Client: What is the target, and where does the binder sit?

Consultant: It is a DUF177 domain-containing protein from a Bacteroidota bacterium, possibly just one domain of it. The site is a partly hydrophobic helical surface flanked by loops and acidic side chains.

Client: The target sequence is: MFDLKQFMIPYIGLSQGEHRFEYKINELFFEELGYSEMKQGLFKINLDLLKQSSMMTLNFEIKGESTVTCDRCLDEFILPIEAEQKLFVKFGDETHEETDEIFILSRNEQELDVAQFIYEYIILAMPPVFTHPEGECNPEIEKKLEELKPKNNNNDDIDPRWDILKNLK

The starting minibinder is: QDADEAFDAFKARIERKMARQLPGRYSPDEVRAFFRRFDRNFAAARERHEERERARRRRRRRQ

This is the structural model for those sequences.
Amino acid sequence: MFDLKQFMIPYIGLSQGEHRFEYKINELFFEELGYSEMKQGLFKINLDLLKQSSMMTLNFEIKGESTVTCDRCLDEFILPIEAEQKLFVKFGDETHEETDEIFILSRNEQELDVAQFIYEYIILAMPPVFTHPEGECNPEIEKKLEELKPKNNNNDDIDPRWDILKNLK
Amino acid sequence: QDADEAFDAFKARIERKMARQLPGRYSPDEVRAFFRRFDRNFAAARERHEERERARRRRRRRQ
Repeated sequence: MFDLKQFMIPYIGLSQGEHRFEYKINELFFEELGYSEMKQGLFKINLDLLKQSSMMTLNFEIKGESTVTCDRCLDEFILPIEAEQKLFVKFGDETHEETDEIFILSRNEQELDVAQFIYEYIILAMPPVFTHPEGECNPEIEKKLEELKPKNNNNDDIDPRWDILKNLK
Repeated sequence: QDADEAFDAFKARIERKMARQLPGRYSPDEVRAFFRRFDRNFAAARERHEERERARRRRRRRQ
């Protein structure tokens, strides 16, 4: 049973100073949030929380991998994903996000939920297209795509659209 | 209904961050590709969530 309560930090009970939290998440984390694109993923999160009298500073270190479909060859592969993010938590009348890096937590709250931040940081760390590292696509598909490239020995100039054709693979 | 509002708020929060952070890291075409993939996956996730909620309501009525 995966329980999102583990991501609720009862900060009122924490002493001032540094605190460390470790999380391990898989596809159940994303399923429980109900809005994830991840089919299979495994991540380790190290969270350093510095509690001060009027604010908290959170430093997220996220390392993991997800199974994705290659946009070039259409085979699945394991994409490594890493991110580092810093969040400043301050207190006010209503809970809201003031900036990407500054979160205001209502003084009436007793816990800080970090699950949604972790998910957002993973999404933002993904590349815009998924492709295998160079030379690691299906060899048969790579050979076929190379044979289909326009190779005109009479043209010394490289077509500027050539990079676009590489991304269609 | 409150789940629908949470979905929309979460989507908007991520989209604002994408709009602010991705143009400095990627070309305009890459940013558009990122947004298209996000939209598709979010729509699929909403459909899965709605189906789970309908199934939960059916189980409660039978009990």

Consultant: Its first helix runs from target Tyr35 past Glu120 to Asp100, while its connecting loop and second helix meet target Pro128. Every structure and binding outcome here is computed, and none comes from measurement. Each mutant is compared with the incumbent, the best design so far.

Client: What does R13K do in the binder's first helix?

Consultant: Predicted binding is reduced. Lysine keeps the salt bridges to target Glu97 and Glu120 but loses arginine's hydrogen bond to Gln116 and its packing on Glu97. Arginine's broader tip probably offers more than charge.

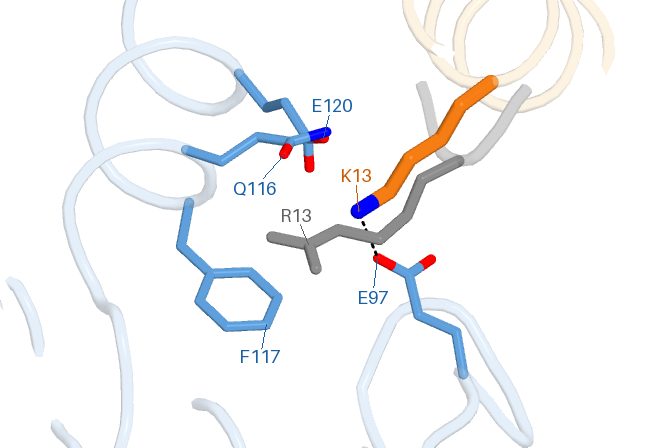
R13K near target Glu97, Gln116 and Glu120, with the old side chain gray, the new one orange and target residues blue. Only one of the repeated predictions is pictured each time, with dashes for its possible hydrogen bonds; only those that persist from model to model count as bonds in the text.

Client: And F7L, earlier in that helix?

Consultant: Predicted affinity falls sharply. Binder Phe7 rests against target Gly34 and Tyr35, whereas leucine only grazes Leu33 and Gly34. Hydrophobicity alone seems a poor substitute for the ring.

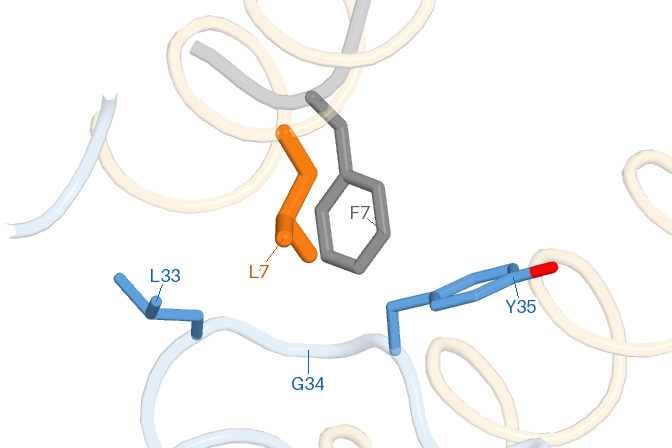
F7L beside target Leu33, Gly34 and Tyr35.

Client: What about Y26I in the connecting loop?

Consultant: The predicted effect is strongly negative. Binder Tyr26 lies against target Pro128, and aromatic faces often suit proline rings. The isoleucine mutant has no reliable placement, so its contacts are unknown.

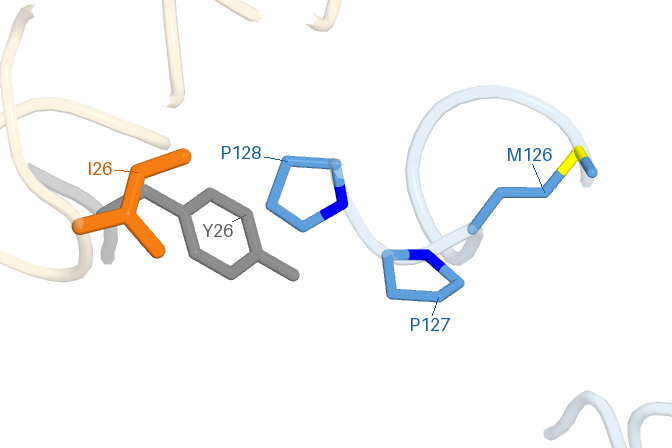
Y26I laid onto the earlier design's pose, near target Met126, Pro127 and Pro128.

Client: How does E30Y fare in the second helix?

Consultant: Predicted binding is greatly reduced. Binder Glu30 also touches target Pro128, but with tyrosine the complex becomes uncertain. A bulky ring may not fit there.

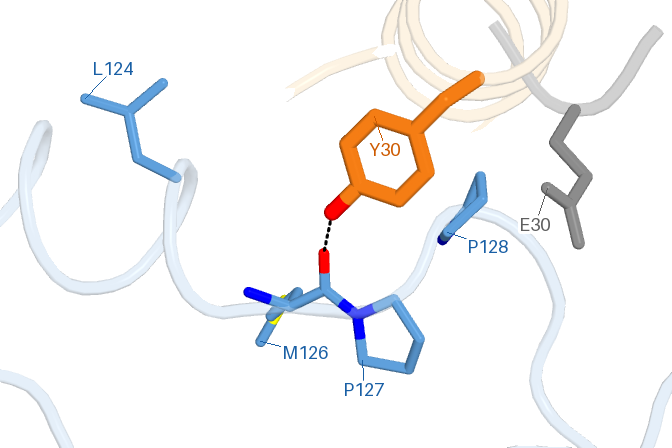
E30Y near target Leu124, Pro127 and Pro128.

Client: And G24A, at the end of the first helix?

Consultant: Predicted binding is essentially unchanged. Neither glycine nor alanine touches the target consistently, and the incumbent stays.

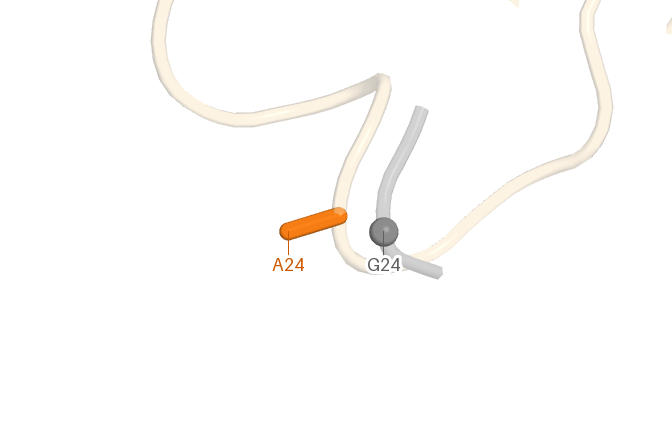
G24A, with no target residue close enough to draw.

Client: What happens with K17R in the first helix?

Consultant: Predicted affinity drops steeply. Binder Lys17 forms salt bridges with target Glu97 and Glu120 and nestles against Asp100 and Leu124. Arginine preserves the charge yet yields no dependable pose, suggesting that shape matters too.

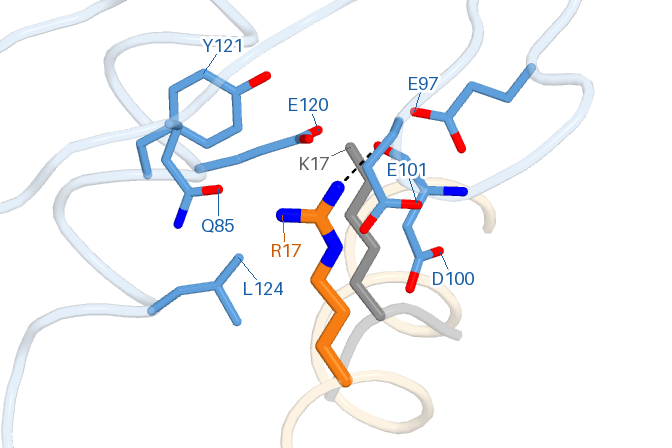
K17R among target Glu97, Asp100, Glu120 and Leu124.

Client: What of E30F?

Consultant: The predicted effect is heavily negative. Glutamate's contact with target Pro128 gives way to an uncertain complex. Since phenylalanine fares like tyrosine, the hydroxyl is unlikely to be the cause; ring bulk or lost charge could be.

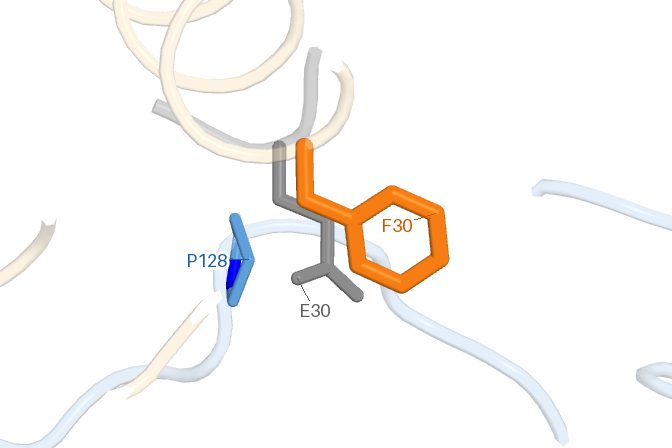
E30F beside target Pro128.

Client: And A6R, near the binder's N-terminus?

Consultant: Predicted binding is improved, and this mutant becomes the incumbent. Alanine has no lasting target contact, while arginine reaches far enough to hydrogen-bond with target Tyr35, a plausible source of the gain. Elsewhere, binder Ile14 trades Tyr119 for Ile123, Phe34 gains Leu124, and Arg48 meets Glu37 as Asn41 loses its hydrogen bond there.

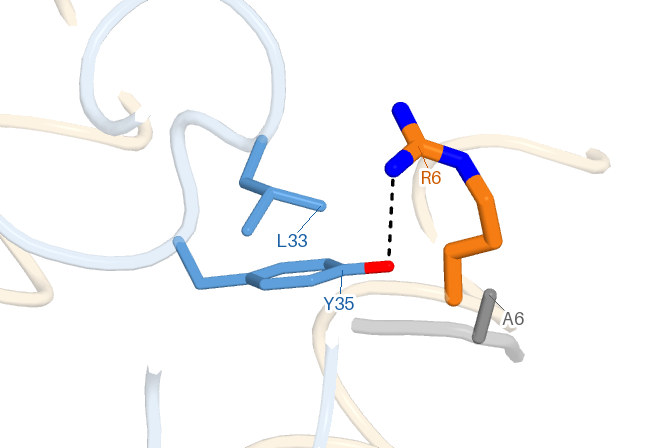
A6R near target Leu33 and Tyr35.

Client: With Arg6 carried forward, what does Y26Q do?

Consultant: Predicted affinity falls a long way. Tyrosine's packing on target Pro128 is replaced by no trustworthy pose. Both polar glutamine and hydrophobic isoleucine fare badly, which points to the aromatic side chain itself.

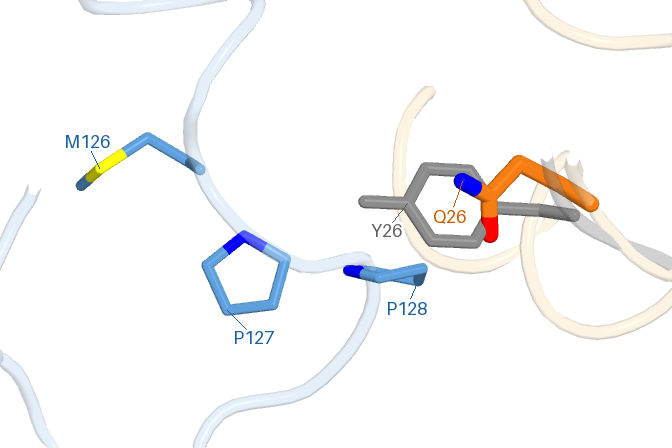
Y26Q laid onto the earlier design's pose, near target Met126, Pro127 and Pro128.

Client: How about Q21T, late in the first helix?

Consultant: Predicted binding is much reduced. In this incumbent, binder Gln21 only brushes target Gln85, Asp100 and Leu124, and threonine still brushes the latter two, which hardly explains the loss. Binder Ile14 and Phe34 do lose Ile123 and Leu124 respectively, so the branched threonine may disturb the helix's fit.

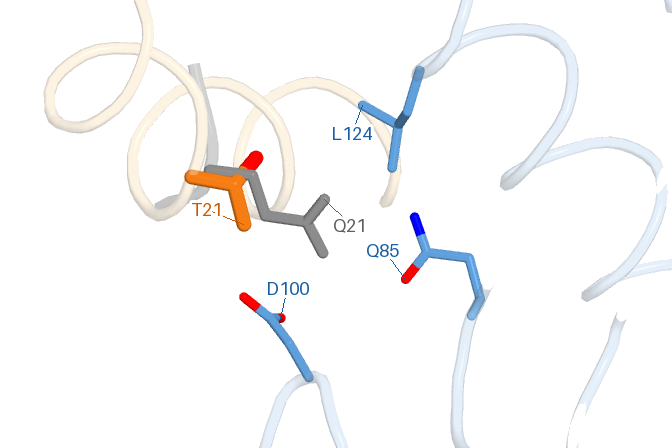
Q21T near target Gln85, Asp100 and Leu124.

Client: And I14M, midway along that helix?

Consultant: The predicted effect is positive, making this the new incumbent. Methionine lies against target Glu120, Ile123 and Leu124, just as isoleucine does. Its flexible, unbranched chain may let the helix settle better: binder Phe10 gains Ile123, Lys17 gains Tyr121 and Arg20 gains Glu101, though Arg48 loses Glu37.

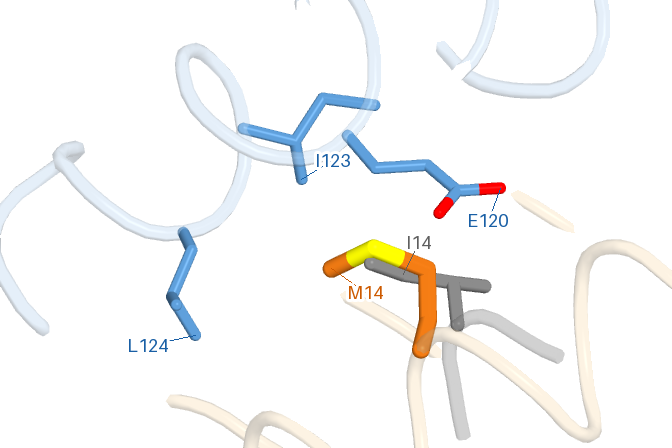
I14M against target Glu120, Ile123 and Leu124.

Client: Keeping Arg6 and Met14, what does K17E do?

Consultant: Predicted affinity plunges. Lysine's salt bridges to target Glu97 and Glu120 vanish, and the binder takes a different pose, with glutamate merely skimming Leu124. Repulsion from the acidic cluster is the likely reason.

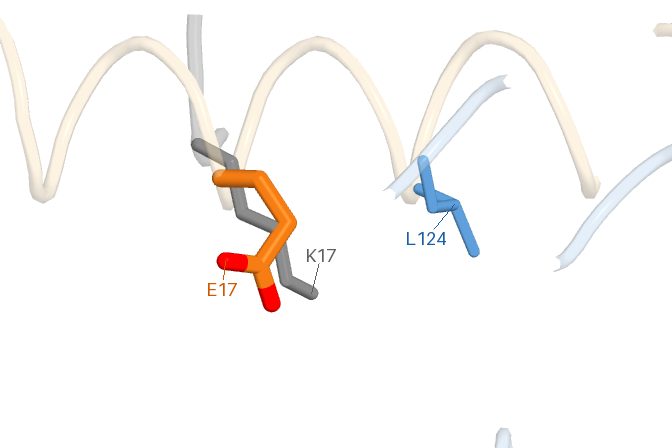
K17E near target Leu124, with the old binder laid onto the new pose.

Client: What about F10N in the first helix?

Consultant: Predicted binding is about the same, so the incumbent stays. Binder Phe10 covers target Tyr35, Ser36, Tyr119, Glu120 and Ile123; asparagine instead hydrogen-bonds to Gln116 in a shifted pose. Binder Arg6 and Phe7 lose Tyr35, but Arg13 gains a salt bridge to Glu97 and packing on Phe117, which may compensate.

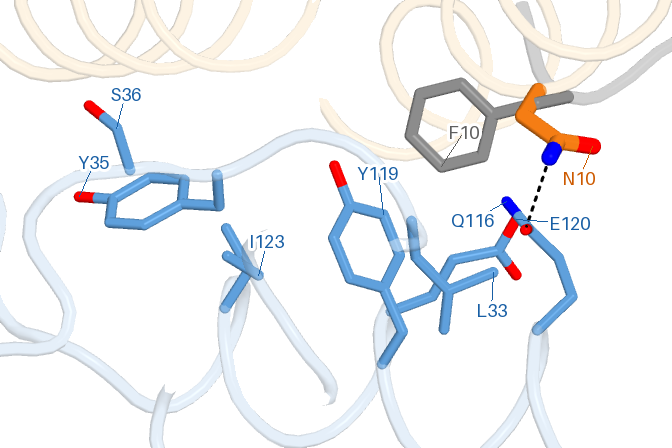
F10N near target Tyr35, Gln116, Tyr119, Glu120 and Ile123.

Client: And F34Y in the second helix?

Consultant: The predicted effect is neutral, and the mutation is not kept. Tyrosine retains phenylalanine's packing on target Leu124 and Pro128, adds Pro127, and hydrogen-bonds to the backbone of Ile123 and Leu124. Those bonds may only repay the cost of stripping water from the hydroxyl.

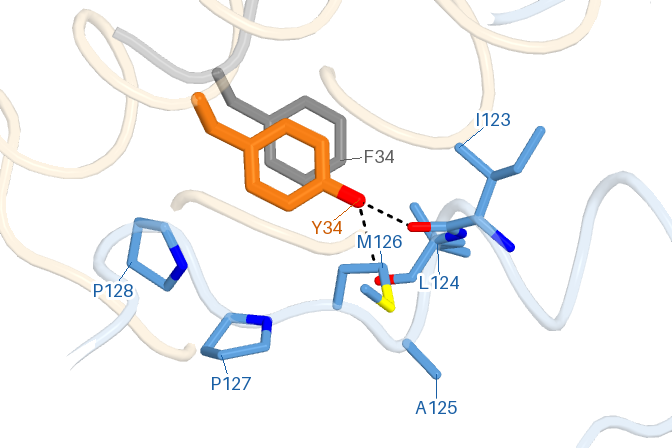
F34Y beside target Ile123, Leu124, Pro127 and Pro128.

Client: How does F7N fare?

Consultant: Predicted binding is severely reduced. Asparagine still touches target Tyr35, but a small amide presumably cannot match a ring's surface. Binder Arg6 also stops packing on Tyr35, while Lys17 loses Tyr121 and Arg20 loses Glu101.

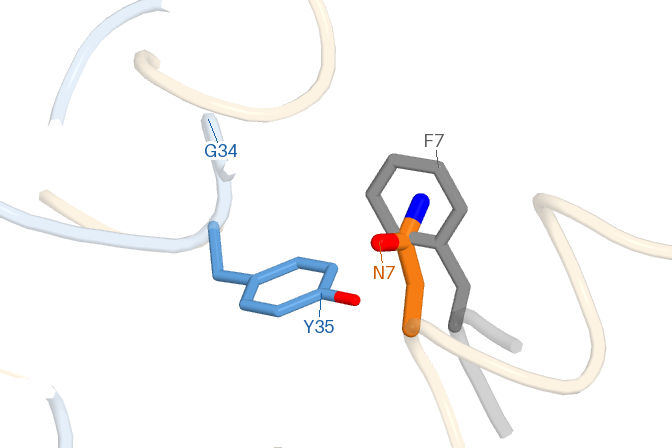
F7N beside target Gly34 and Tyr35.

Client: And F7V?

Consultant: Predicted affinity falls substantially. Unlike phenylalanine, valine keeps no regular contact with target Tyr35, probably being too short. Binder Arg6 loses its hold on that tyrosine too.

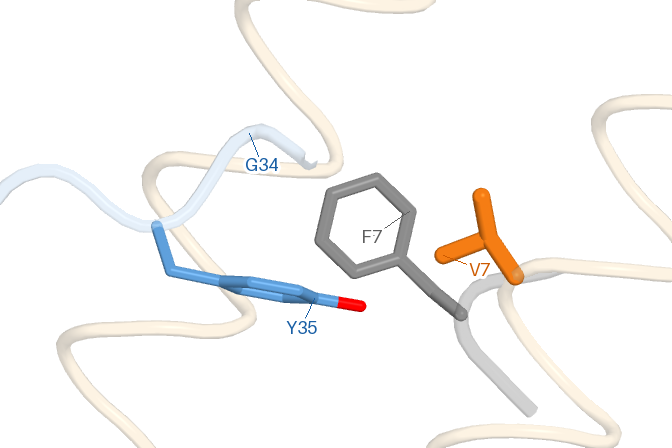
F7V near target Gly34 and Tyr35.

Client: What does F7T do?

Consultant: The predicted effect is negative. Threonine scarcely reaches target Tyr35, again consistent with missing the ring, and binder Arg13, Lys17 and Arg20 each lose some packing. The contacts don't explain why it suffers less than the similarly shaped valine.

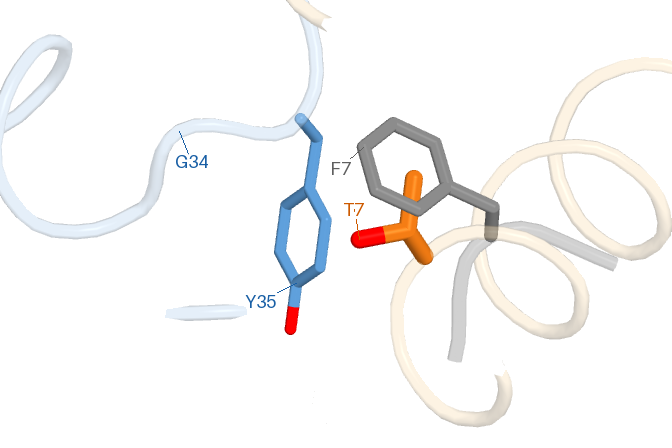
F7T near target Gly34 and Tyr35.

Client: Which design is best overall?

Consultant: The one combining A6R and I14M. Its predicted binding is greatly improved over the start, and its modelled interface is confident.

Its sequence is: QDADERFDAFKARMERKMARQLPGRYSPDEVRAFFRRFDRNFAAARERHEERERARRRRRRRQ

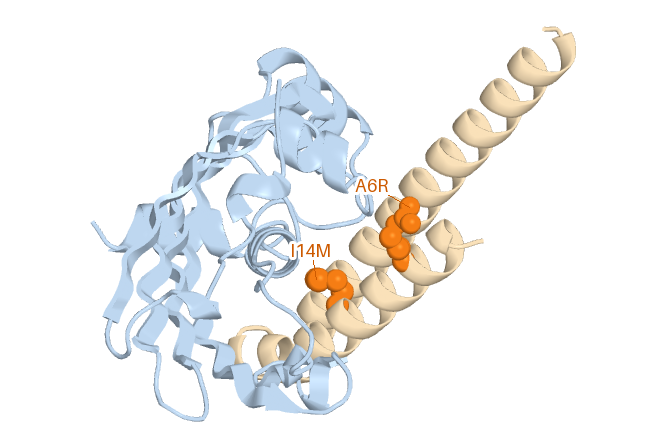
The whole final complex, with the target pale blue, the binder pale orange and side chains that differ from the start as orange spheres.

Client: So what does this target want from a binder?

Consultant: The predictions favor Arg6 and Phe7 against target Tyr35, and flexible, hydrophobic Met14 over Ile123 and Leu124. Facing the target's acidic Glu97, Asp100 and Glu120, they favor Arg13 and Lys17, with arginine and lysine not interchangeable. Nearby, they prefer Gln21, which hydrogen-bonds to target Gln85 and Asp100 in the final model. At target Pro128, they favor aromatic Tyr26 alongside Glu30, with either phenylalanine or tyrosine at binder position 34.

Binder position 24 tolerates alanine, and position 10 accepts asparagine with a shift in pose. Binder Arg16, Arg20 and Arg37 also make polar contacts, but no mutant tests them. The predictions argue against smaller, nonaromatic side chains at binder positions 7 and 26, rings at 30, threonine at 21, and either arginine or a negative charge at 17.